The target was a DUF6165 family protein from Methylocystis sp. MJC1, and the binder was a nanobody.

Target sequence: MTNRQSISGNNEPLMLPASIGELFDRISILELKEHHIADVKKLSNVRQELKLLRETECRLRLATSDLASVRRELAEVNAALWAIEDEIRECERRGDFGSRFIELARSVYLQNDRRSALKYRLNQLCGSSLVEEKSYC

Starting nanobody sequence: QVQLQESGGGLVQAGGSLRLSCAASGSVSSDANMTWYRQAPGKQREWVATMITSSLTQYASSVEGRFTLSRDNAKNTVYLQMNSLKPEDTAVYYCNLFQGRAFYWGQGTQVTVSS

Predicted starting complex, target first:
């Protein structure tokens, strides 16, 4: 049982267990938002959340070349999903629900499978590192 | 289970063209993702293009309009047509296949663009 819910009142962020893959996935999505969003208020919120997540990443002291490579692949998949979603919205605006729309909808599923596999890979890389650290340090 | 072989790299002058091939052996599903990456010396690996379906491709902004993906399903081969090549396109090009929740990589093919 944790006491974090009672520490500082209702304004404090809720602390939930999360995988390392989930952390990196959220960072990559927020980086896409930072790049694409022009609204100053929305951008400020994105940057604030990014700062908190990057501080969390820093405290975990996770660093391997394999980790960086998989993170870049995850960012690529999230950029692909971003572009797919934009094109789906364009199809919606035109009322165009033909074969292109179906291919876009299929591609969301296919890319989410890839995203999930990359998150799993990140968890494996980080889980191995954490287990070895406990054993030796 | 799946092996990938890249080919078609070489030396070419700026403004020239090359066509890279990625041939897959073994069982390749119709919904497999095929992706090209490249890595220049001393730089991080960079995404180039992905074929998500036979009719849905995506390109990095640095290559869009110059590079084109295509697929020959009878040969289990994806092609990267590279036109209007620039010295900054110089890199080792890697093919990647994602299917069955696993990633497969080729060994890469060198592309060198001289000014």
């Amino acid at each position: 049982m944790t006491n974090r819910q009672s520490i500082s009142g209702n304004n404090e962020p809720l602390m939930l267990p999360a995988s390392i893959g989930e952390l990196f996935d959220r960072i990559s999505i927020l980086e896409l938002k930072e790049h694409h969003i022009a609204d100053v208020k929305k951008l400020s919120n994105v940057r604030q959340e990014l700062k908190l997540l990057r501080e969390t990443e820093c405290r975990l002291r996770l660093a391997t070349s394999d980790l960086a490579s998989v993170r870049r692949e995850l960012a690529e998949v999230n950029a692909a999903l971003w572009a797919i979603e934009d094109e789906i919205r364009e199809c919606e605006r035109r009322g165009d629900f033909g074969s292109r729309f179906i291919e876009l909808a299929r591609s969301v599923y296919l890319q989410n499978d890839r995203r999930s596999a990359l998150k799993y890979r990140l968890n494996q890389l980080c889980g191995s590192s954490l287990v070895e650290e406990k054993s030796y340090c | 289970q799946v092996q990938l072989q890249e080919s078609g790299g070489g030396l070419v002058q700026a403004g020239g063209s090359l066509r890279l091939s990625c041939a897959a052996s073994g069982s390749v599903s119709s919904d497999a993702n095929m992706t090209w990456y490249r890595q220049a010396p001393g730089k991080q690996r960079e995404w180039v293009a992905t074929m998500i379906t036979s009719s849905l491709t995506q390109y990095a902004s640095s290559v869009e309009g110059r590079f084109t993906l295509s697929r020959d399903n009878a040969k289990n081969t994806v092609y990267l047509q590279m036109n209007s090549l620039k010295p900054e396109d110089t890199a080792v090009y890697y093919c990647n296949l994602f299917q069955g929740r696993a990633f497969y990589w080729g060994q890469g093919t060198q592309v060198t663009v001289s000014s």

All structures and binding outcomes described here were computed; nothing was measured in a laboratory.

## Trial 1: T53W

The first replacement, made in the starting design, was T53W. T53 sat in CDR2 of the nanobody (residues are numbered sequentially along each chain), where it hydrogen-bonded to E103 of the target. The variant underperformed the starting design in silico by a large margin, so the starting design remained the best design so far. The model gave no dependable placement for W53, and its new contacts could not be read. A likely reason is that a bulky, mostly nonpolar indole was a poor substitute for a small hydroxyl side chain facing an acidic residue.

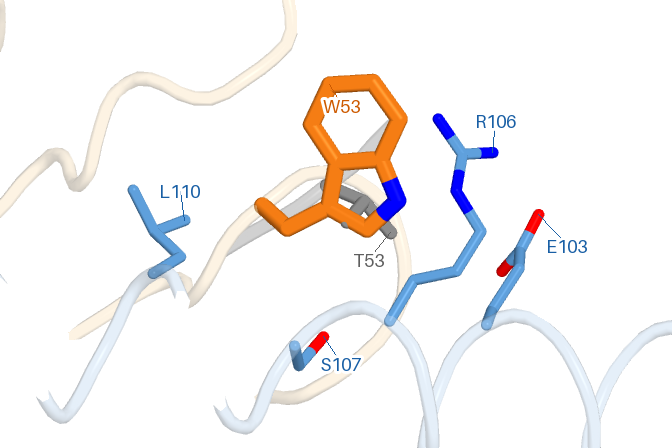
Close-up of T53W, with the old side chain in gray, the new one in orange and target residues E103, R106, S107 and L110 in blue. Each close-up shows one of several predicted models, with close polar atoms joined by dashes; the text follows the consensus of the predictions, so the two can differ.

## Trial 2: T50I and F103H

Two replacements were made together. T50, in CDR2, made only slight contact with the target's E76 and R114. F103, in CDR3, lay against R114, A117 and L118. Predicted binding was far weaker for the pair, and neither was kept. No trustworthy arrangement emerged for I50 or H103. Histidine is more polar than phenylalanine and may have suited the nonpolar A117 and L118 less well, but the trial could not separate its effect from that of T50I.

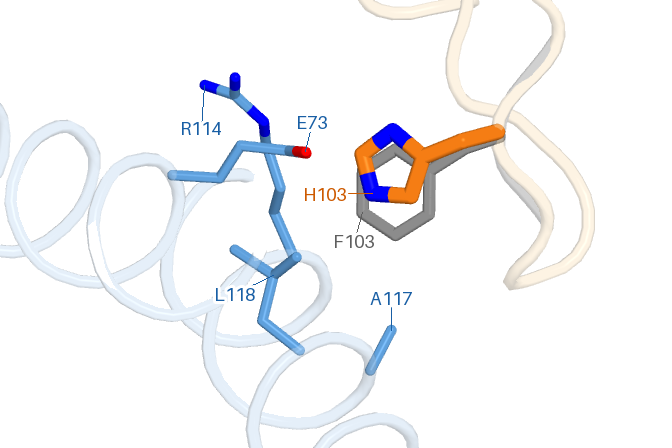
Close-up of F103H, with the variant laid onto the earlier design's pose, near target residues E73, R114, A117 and L118.

## Trial 3: I52Y and R101H

The next pair joined I52Y in CDR2 to R101H in CDR3. I52 had nestled against S107, L110 and Q111 of the target, while R101 had hydrogen-bonded to S116. Together the replacements underperformed the best design so far, again by a wide margin, and were dropped. Neither new side chain was placed reliably. Tyrosine is larger and more polar than isoleucine, which may have counted against it beside L110. Whether I52Y, R101H or both caused the loss remained open.

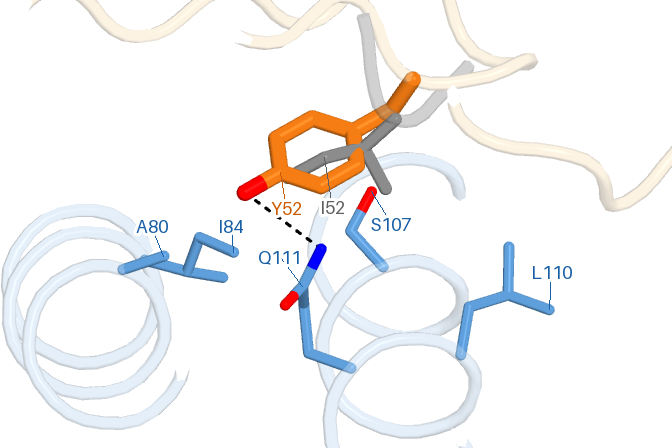
Close-up of I52Y, with target residues A80, I84, S107, L110 and Q111.

## Trial 4: N33Q

This replacement lengthened a CDR1 side chain by one carbon while keeping its amide. N33 had only grazed L110, Q111 and R114 on the target. The variant outperformed the best design so far in silico and took its place. Q33 now hydrogen-bonded to the backbone of L110 and rested against that residue, and nearby T35 of the nanobody gained a hydrogen bond to R114. The extra length probably let the same amide chemistry reach a partner that asparagine had missed.

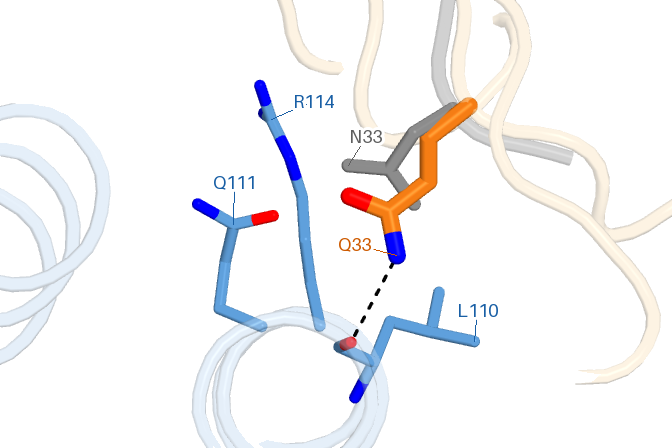
Close-up of N33Q, with target residues L110, Q111 and R114.

## Trial 5: I52L

With Q33 now in the best design so far, I52 was replaced alone, by leucine. The old side chain still touched S107, L110 and Q111. Predicted binding was weaker, this time by a moderate amount, and I52 was retained. L52 met I84 and Q111 but no longer S107 or L110. Since the two residues match in size and are both nonpolar, the difference probably came from shape: isoleucine's branching appeared to fit this spot better.

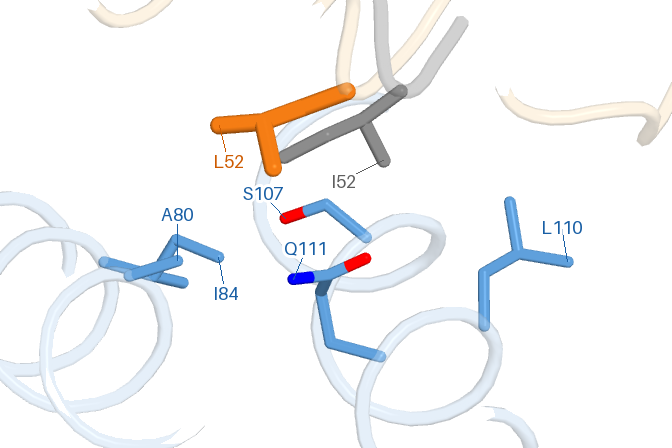
Close-up of I52L, with target residues A80, I84, S107, L110 and Q111.

## Trial 6: T35W

T35, in CDR1, held the hydrogen bond to R114 that had appeared with Q33. Here it was replaced by tryptophan, a much larger aromatic residue. The variant was predicted to bind more strongly and became the best design so far, carrying both Q33 and W35. W35 lay against E76, V77 and R114 of the target. Hydrogen bonds also appeared from N96 to R114 and from R101 to S116, although Q33 lost its packing against L110. The gain plausibly reflected the broad surface of the indole, which covered more of the target than threonine could.

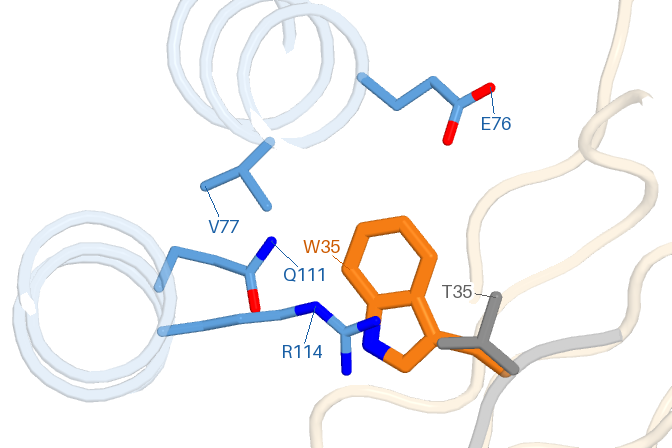
Close-up of T35W, with target residues E76, V77, Q111 and R114.

## Trial 7: S55D

S55, in CDR2, hydrogen-bonded to the target's E103 in the best design so far. The replacement S55D put a negative charge at this position. In silico performance was essentially unchanged, and S55 stayed. The backbone of D55 hydrogen-bonded to R100, while its side chain lay close to the like-charged E103; L56 also gained contact with I84. Repulsion from E103 may have offset whatever the other contacts offered.

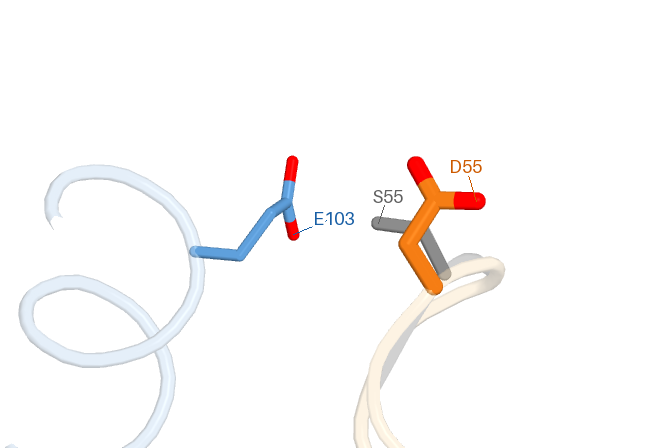
Close-up of S55D, with target residue E103.

## Trial 8: R101Y

R101, in CDR3, contributed a hydrogen bond to the target's S116. R101Y exchanged this long, positively charged side chain for an aromatic one with a hydroxyl group. The variant performed on a par with the best design so far and was not adopted. Y101 hydrogen-bonded to D113 and packed against D113 and A117. One set of contacts had apparently replaced another of similar worth, which suggests that a positive charge was not essential here.

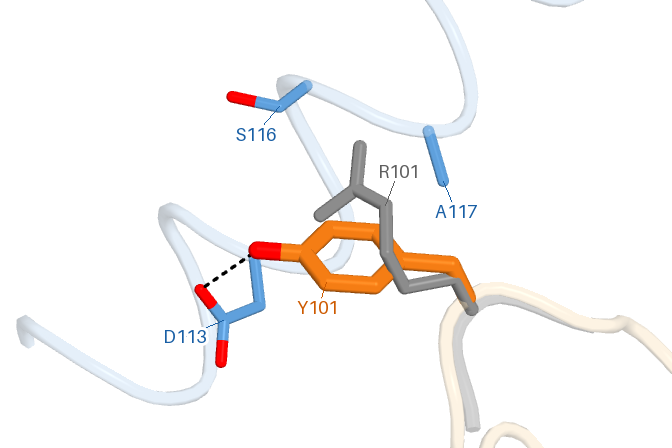
Close-up of R101Y, with target residues D113, S116 and A117.

## Trial 9: S55P and F103L

This trial combined S55P in CDR2 with F103L in CDR3. S55 had hydrogen-bonded to E103, and F103 had covered R114, A117 and L118. The double variant fell far short of the best design so far in predicted binding and was rejected. P55 still leaned on E103 but without the hydrogen bond, L103 made only marginal contact with E73, R114 and L118, and R101 lost its bond to S116. Leucine is nonpolar but smaller than phenylalanine and lacks its ring, so it may have covered less of the target. The share owed to each replacement was not resolved.

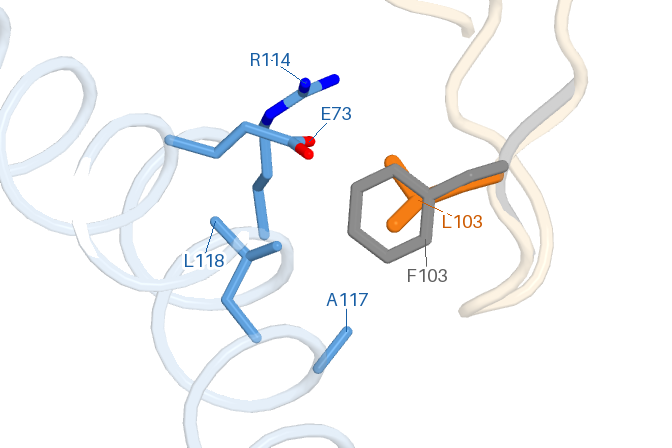
Close-up of F103L, with target residues E73, R114, A117 and L118.

## Trial 10: F98L

F98, another CDR3 phenylalanine, touched D113, R114 and A117 on the target. F98L kept the position nonpolar but removed the aromatic ring. The variant underperformed in silico by a moderate amount, leaving F98 in place. L98 still met R114 and A117 but not D113, and R101 no longer hydrogen-bonded to S116. The smaller side chain probably left part of the surface uncovered.

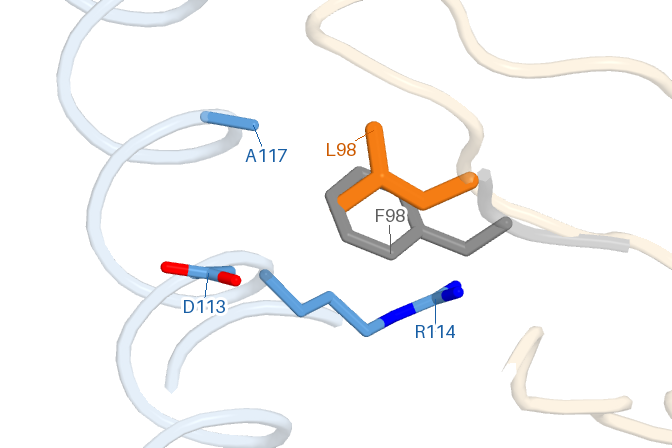
Close-up of F98L, with target residues D113, R114 and A117.

## Trial 11: Q58H

Q58, in CDR2, packed against the target's A80 and hydrogen-bonded to its backbone. The replacement was Q58H. Predicted binding weakened severely, and the best design so far kept its glutamine. H58 made only faint contact with A80, A83 and I84. Elsewhere, Q33 moved against R114 and L56 against I84, but these contacts evidently did not compensate. Histidine is also polar, so the likelier problem was its different shape, which did not restore the hydrogen bond to A80.

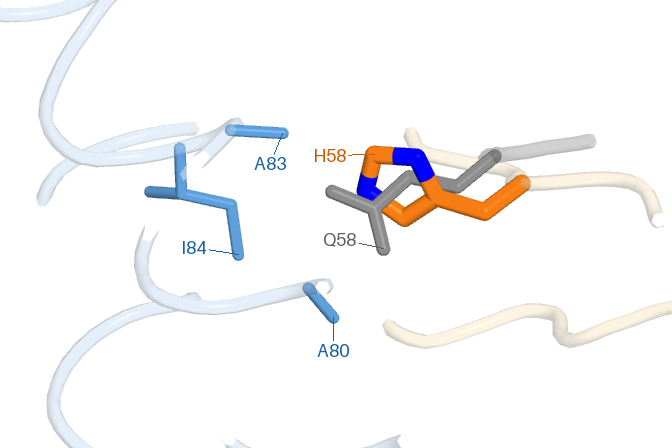
Close-up of Q58H, with target residues A80, A83 and I84.

## Trial 12: F98Y

Position 98 was revisited with F98Y, which retained the aromatic ring and added a hydroxyl group. F98 still touched D113, R114 and A117. No meaningful change in predicted binding followed, and F98 was kept. Y98 met the same three target residues. Around it, D31 formed a salt bridge with R106 and Q33 packed against L110 and Q111, but Q33 lost its hydrogen bond to the backbone of L110, Q44 its contact with R72, and R45 its hydrogen bond to S69. The shared ring probably explains why the two side chains were interchangeable here.

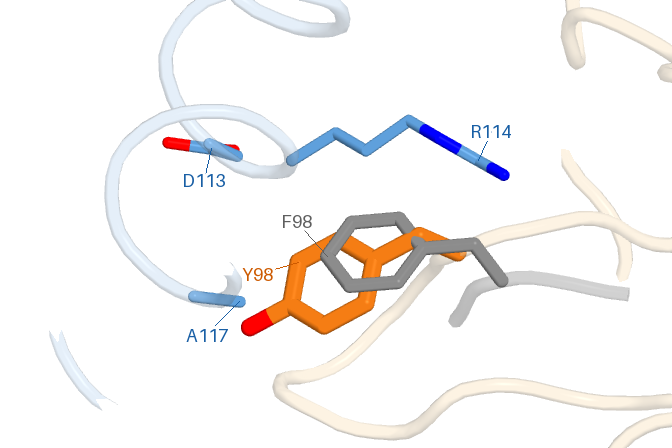
Close-up of F98Y, with target residues D113, R114 and A117.

## Trial 13: L56H

L56, in CDR2, rested against L104 of the target. L56H introduced a polar, aromatic side chain. The variant neither outperformed nor underperformed the best design so far to any useful degree, so leucine remained. H56 packed against I84 and E103 and hydrogen-bonded to S107. This polar contact may have made up for the lost contact with L104.

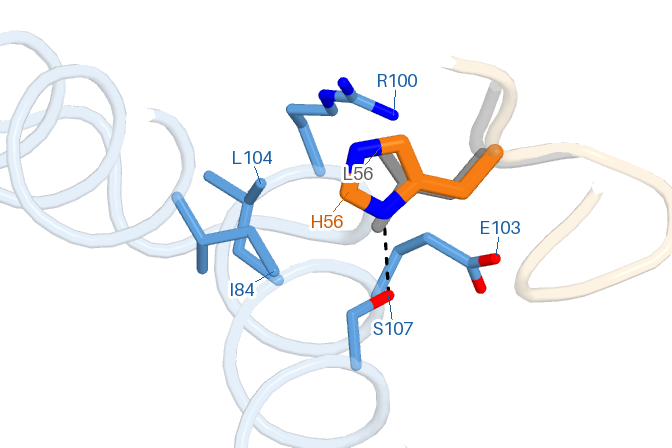
Close-up of L56H, with target residues I84, R100, E103, L104 and S107.

## Trial 14: F103Y

F103 was now replaced alone, by tyrosine, which differs from it by a single hydroxyl group. The phenylalanine had been in contact with R114, A117 and L118. Despite the small chemical change, the variant underperformed in silico by a large margin and was discarded. The model offered no dependable position for Y103. The added polar group was probably unwelcome beside A117 and L118, in contrast to position 98, where the same exchange had been neutral.

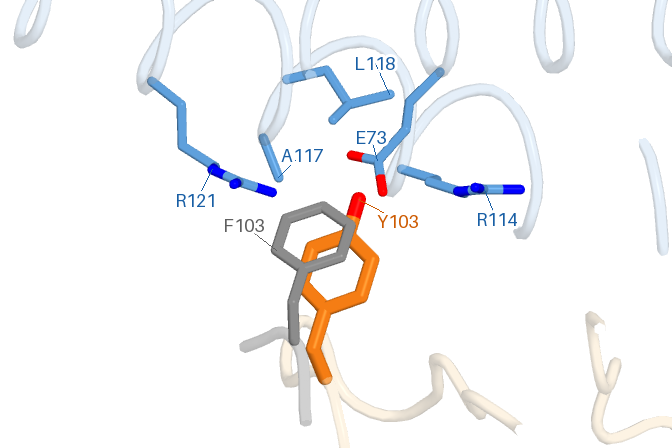
Close-up of F103Y, with target residues E73, R114, A117, L118 and R121.

## Trial 15: Q33M and Q58F

Two glutamines were replaced at once, Q33 in CDR1 by methionine and Q58 in CDR2 by phenylalanine. Q33 had hydrogen-bonded to the backbone of L110 and to Q111, and Q58 to the backbone of A80, which it also packed against. Predicted binding was much weaker, and both glutamines stayed. Neither M33 nor F58 could be placed with confidence. Neither side chain can form the hydrogen bonds that the glutamines had made, which probably contributed, though the two effects could not be separated.

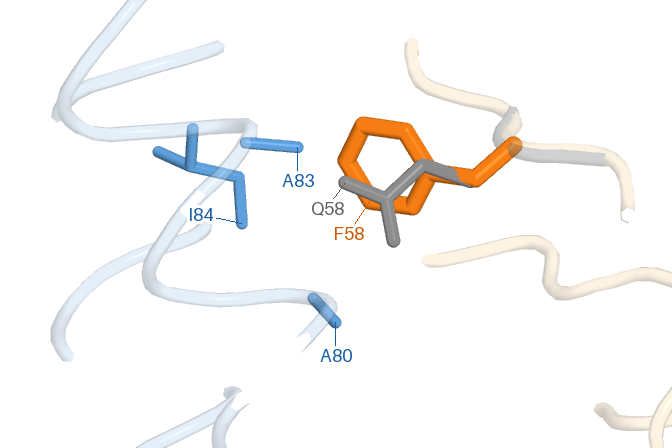
Close-up of Q58F, with the variant laid onto the earlier design's pose, near target residues A80, A83 and I84.

## Trial 16: N96V

N96, in CDR3, hydrogen-bonded to R114 of the target. N96V substituted a nonpolar side chain of similar size. The variant was predicted to bind far less well, and the best design so far was unchanged. V96 had no reliable modelled position. Valine's side chain cannot hydrogen-bond, so the loss of the polar link to R114 is the likeliest explanation.

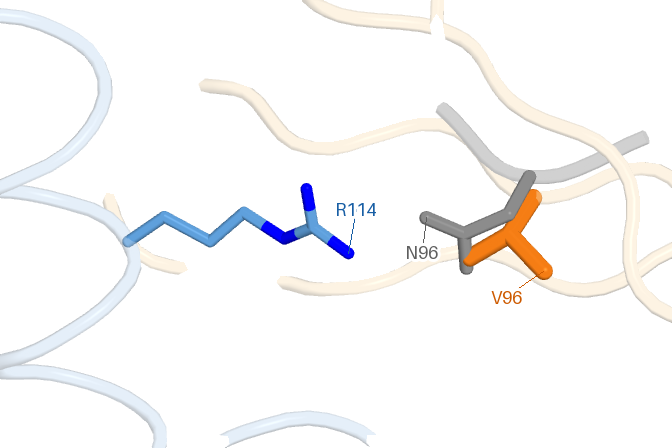
Close-up of N96V, with target residue R114.

## Trial 17: W35S

W35, in CDR1, covered E76, V77 and R114. The replacement W35S put a small polar residue in its place. In silico, the variant fell well below the best design so far, and W35 was retained. S35 made only slight contact with R114, and the hydrogen bonds from N96 to R114 and from R45 to S69 disappeared. New contacts from Q33 to L110, Y37 to E73 and L56 to I84 did not make up the difference. Serine was probably too small to cover the surface that tryptophan had occupied.

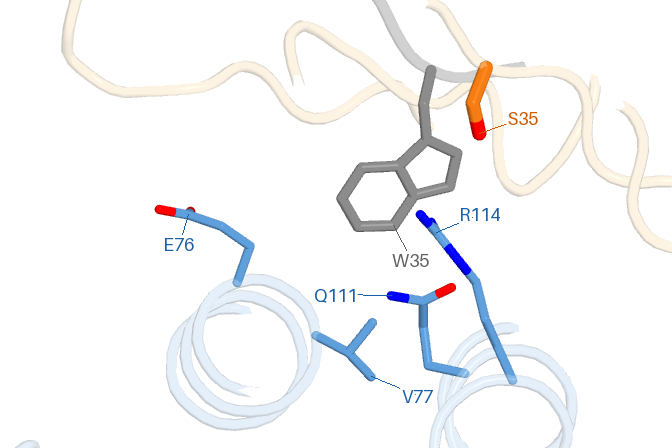
Close-up of W35S, with target residues E76, V77, Q111 and R114.

## Trial 18: D31E and L56I

This trial paired D31E in CDR1 with L56I in CDR2. D31 had packed against L110, and L56 against L104. The double variant outperformed the best design so far and replaced it. E31 still touched L110, although it lay close to the like-charged D113. I56 reached R100, E103 and L104, and Q33 regained its packing against L110. The wider contacts of I56 offer a plausible reason, but neither replacement was tested alone, so the gain belongs to the pair.

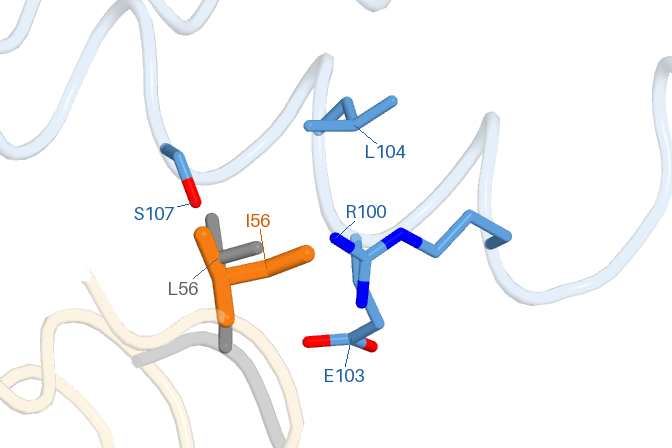
Close-up of L56I, with target residues R100, E103, L104 and S107.

## The final design

The overall best was the design from trial 18, which carried D31E, N33Q, T35W and L56I. Its predicted binding was far stronger than that of the starting design, and its interface was modelled with confidence.

Final nanobody sequence: QVQLQESGGGLVQAGGSLRLSCAASGSVSSEAQMWWYRQAPGKQREWVATMITSSITQYASSVEGRFTLSRDNAKNTVYLQMNSLKPEDTAVYYCNLFQGRAFYWGQGTQVTVSS

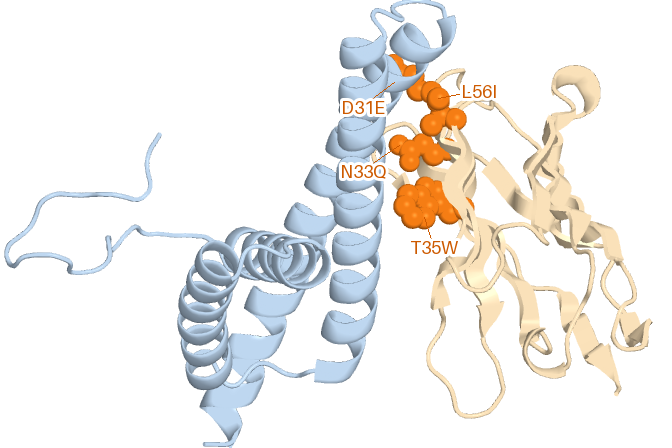
The whole final complex, with the target in pale blue, the nanobody in pale orange and the side chains that differ from the start as orange spheres.

## What this target asks of a binder

The predictions favored a binder that covers a helical surface where nonpolar patches lie among charged residues. In CDR1, position 33 favored glutamine, long enough to hydrogen-bond to the backbone of L110, and position 35 favored tryptophan, spread over E76, V77 and R114. In CDR2, isoleucine suited position 52 better than leucine, and Q58 appeared important for its bond to A80's backbone. T53 was best left small and able to hydrogen-bond to E103. In CDR3, N96 supplied a polar partner for R114, position 98 called for an aromatic ring, with or without a hydroxyl, and position 103 favored phenylalanine over even tyrosine.

Other positions were more forgiving. S55D, R101Y and L56H changed little, and the benefit of D31E with L56I cannot be divided between them. The harm seen with T50I, R101H, S55P and Q33M likewise came only in combination, so the evidence against each is weak.

The predictions advise against shrinking W35 or F98, adding a hydroxyl to F103, and removing the hydrogen-bonding groups of N96 or Q58. They also caution against judging a replacement by similarity alone: I52L and F103Y were both modest chemical changes, yet both were predicted to weaken binding.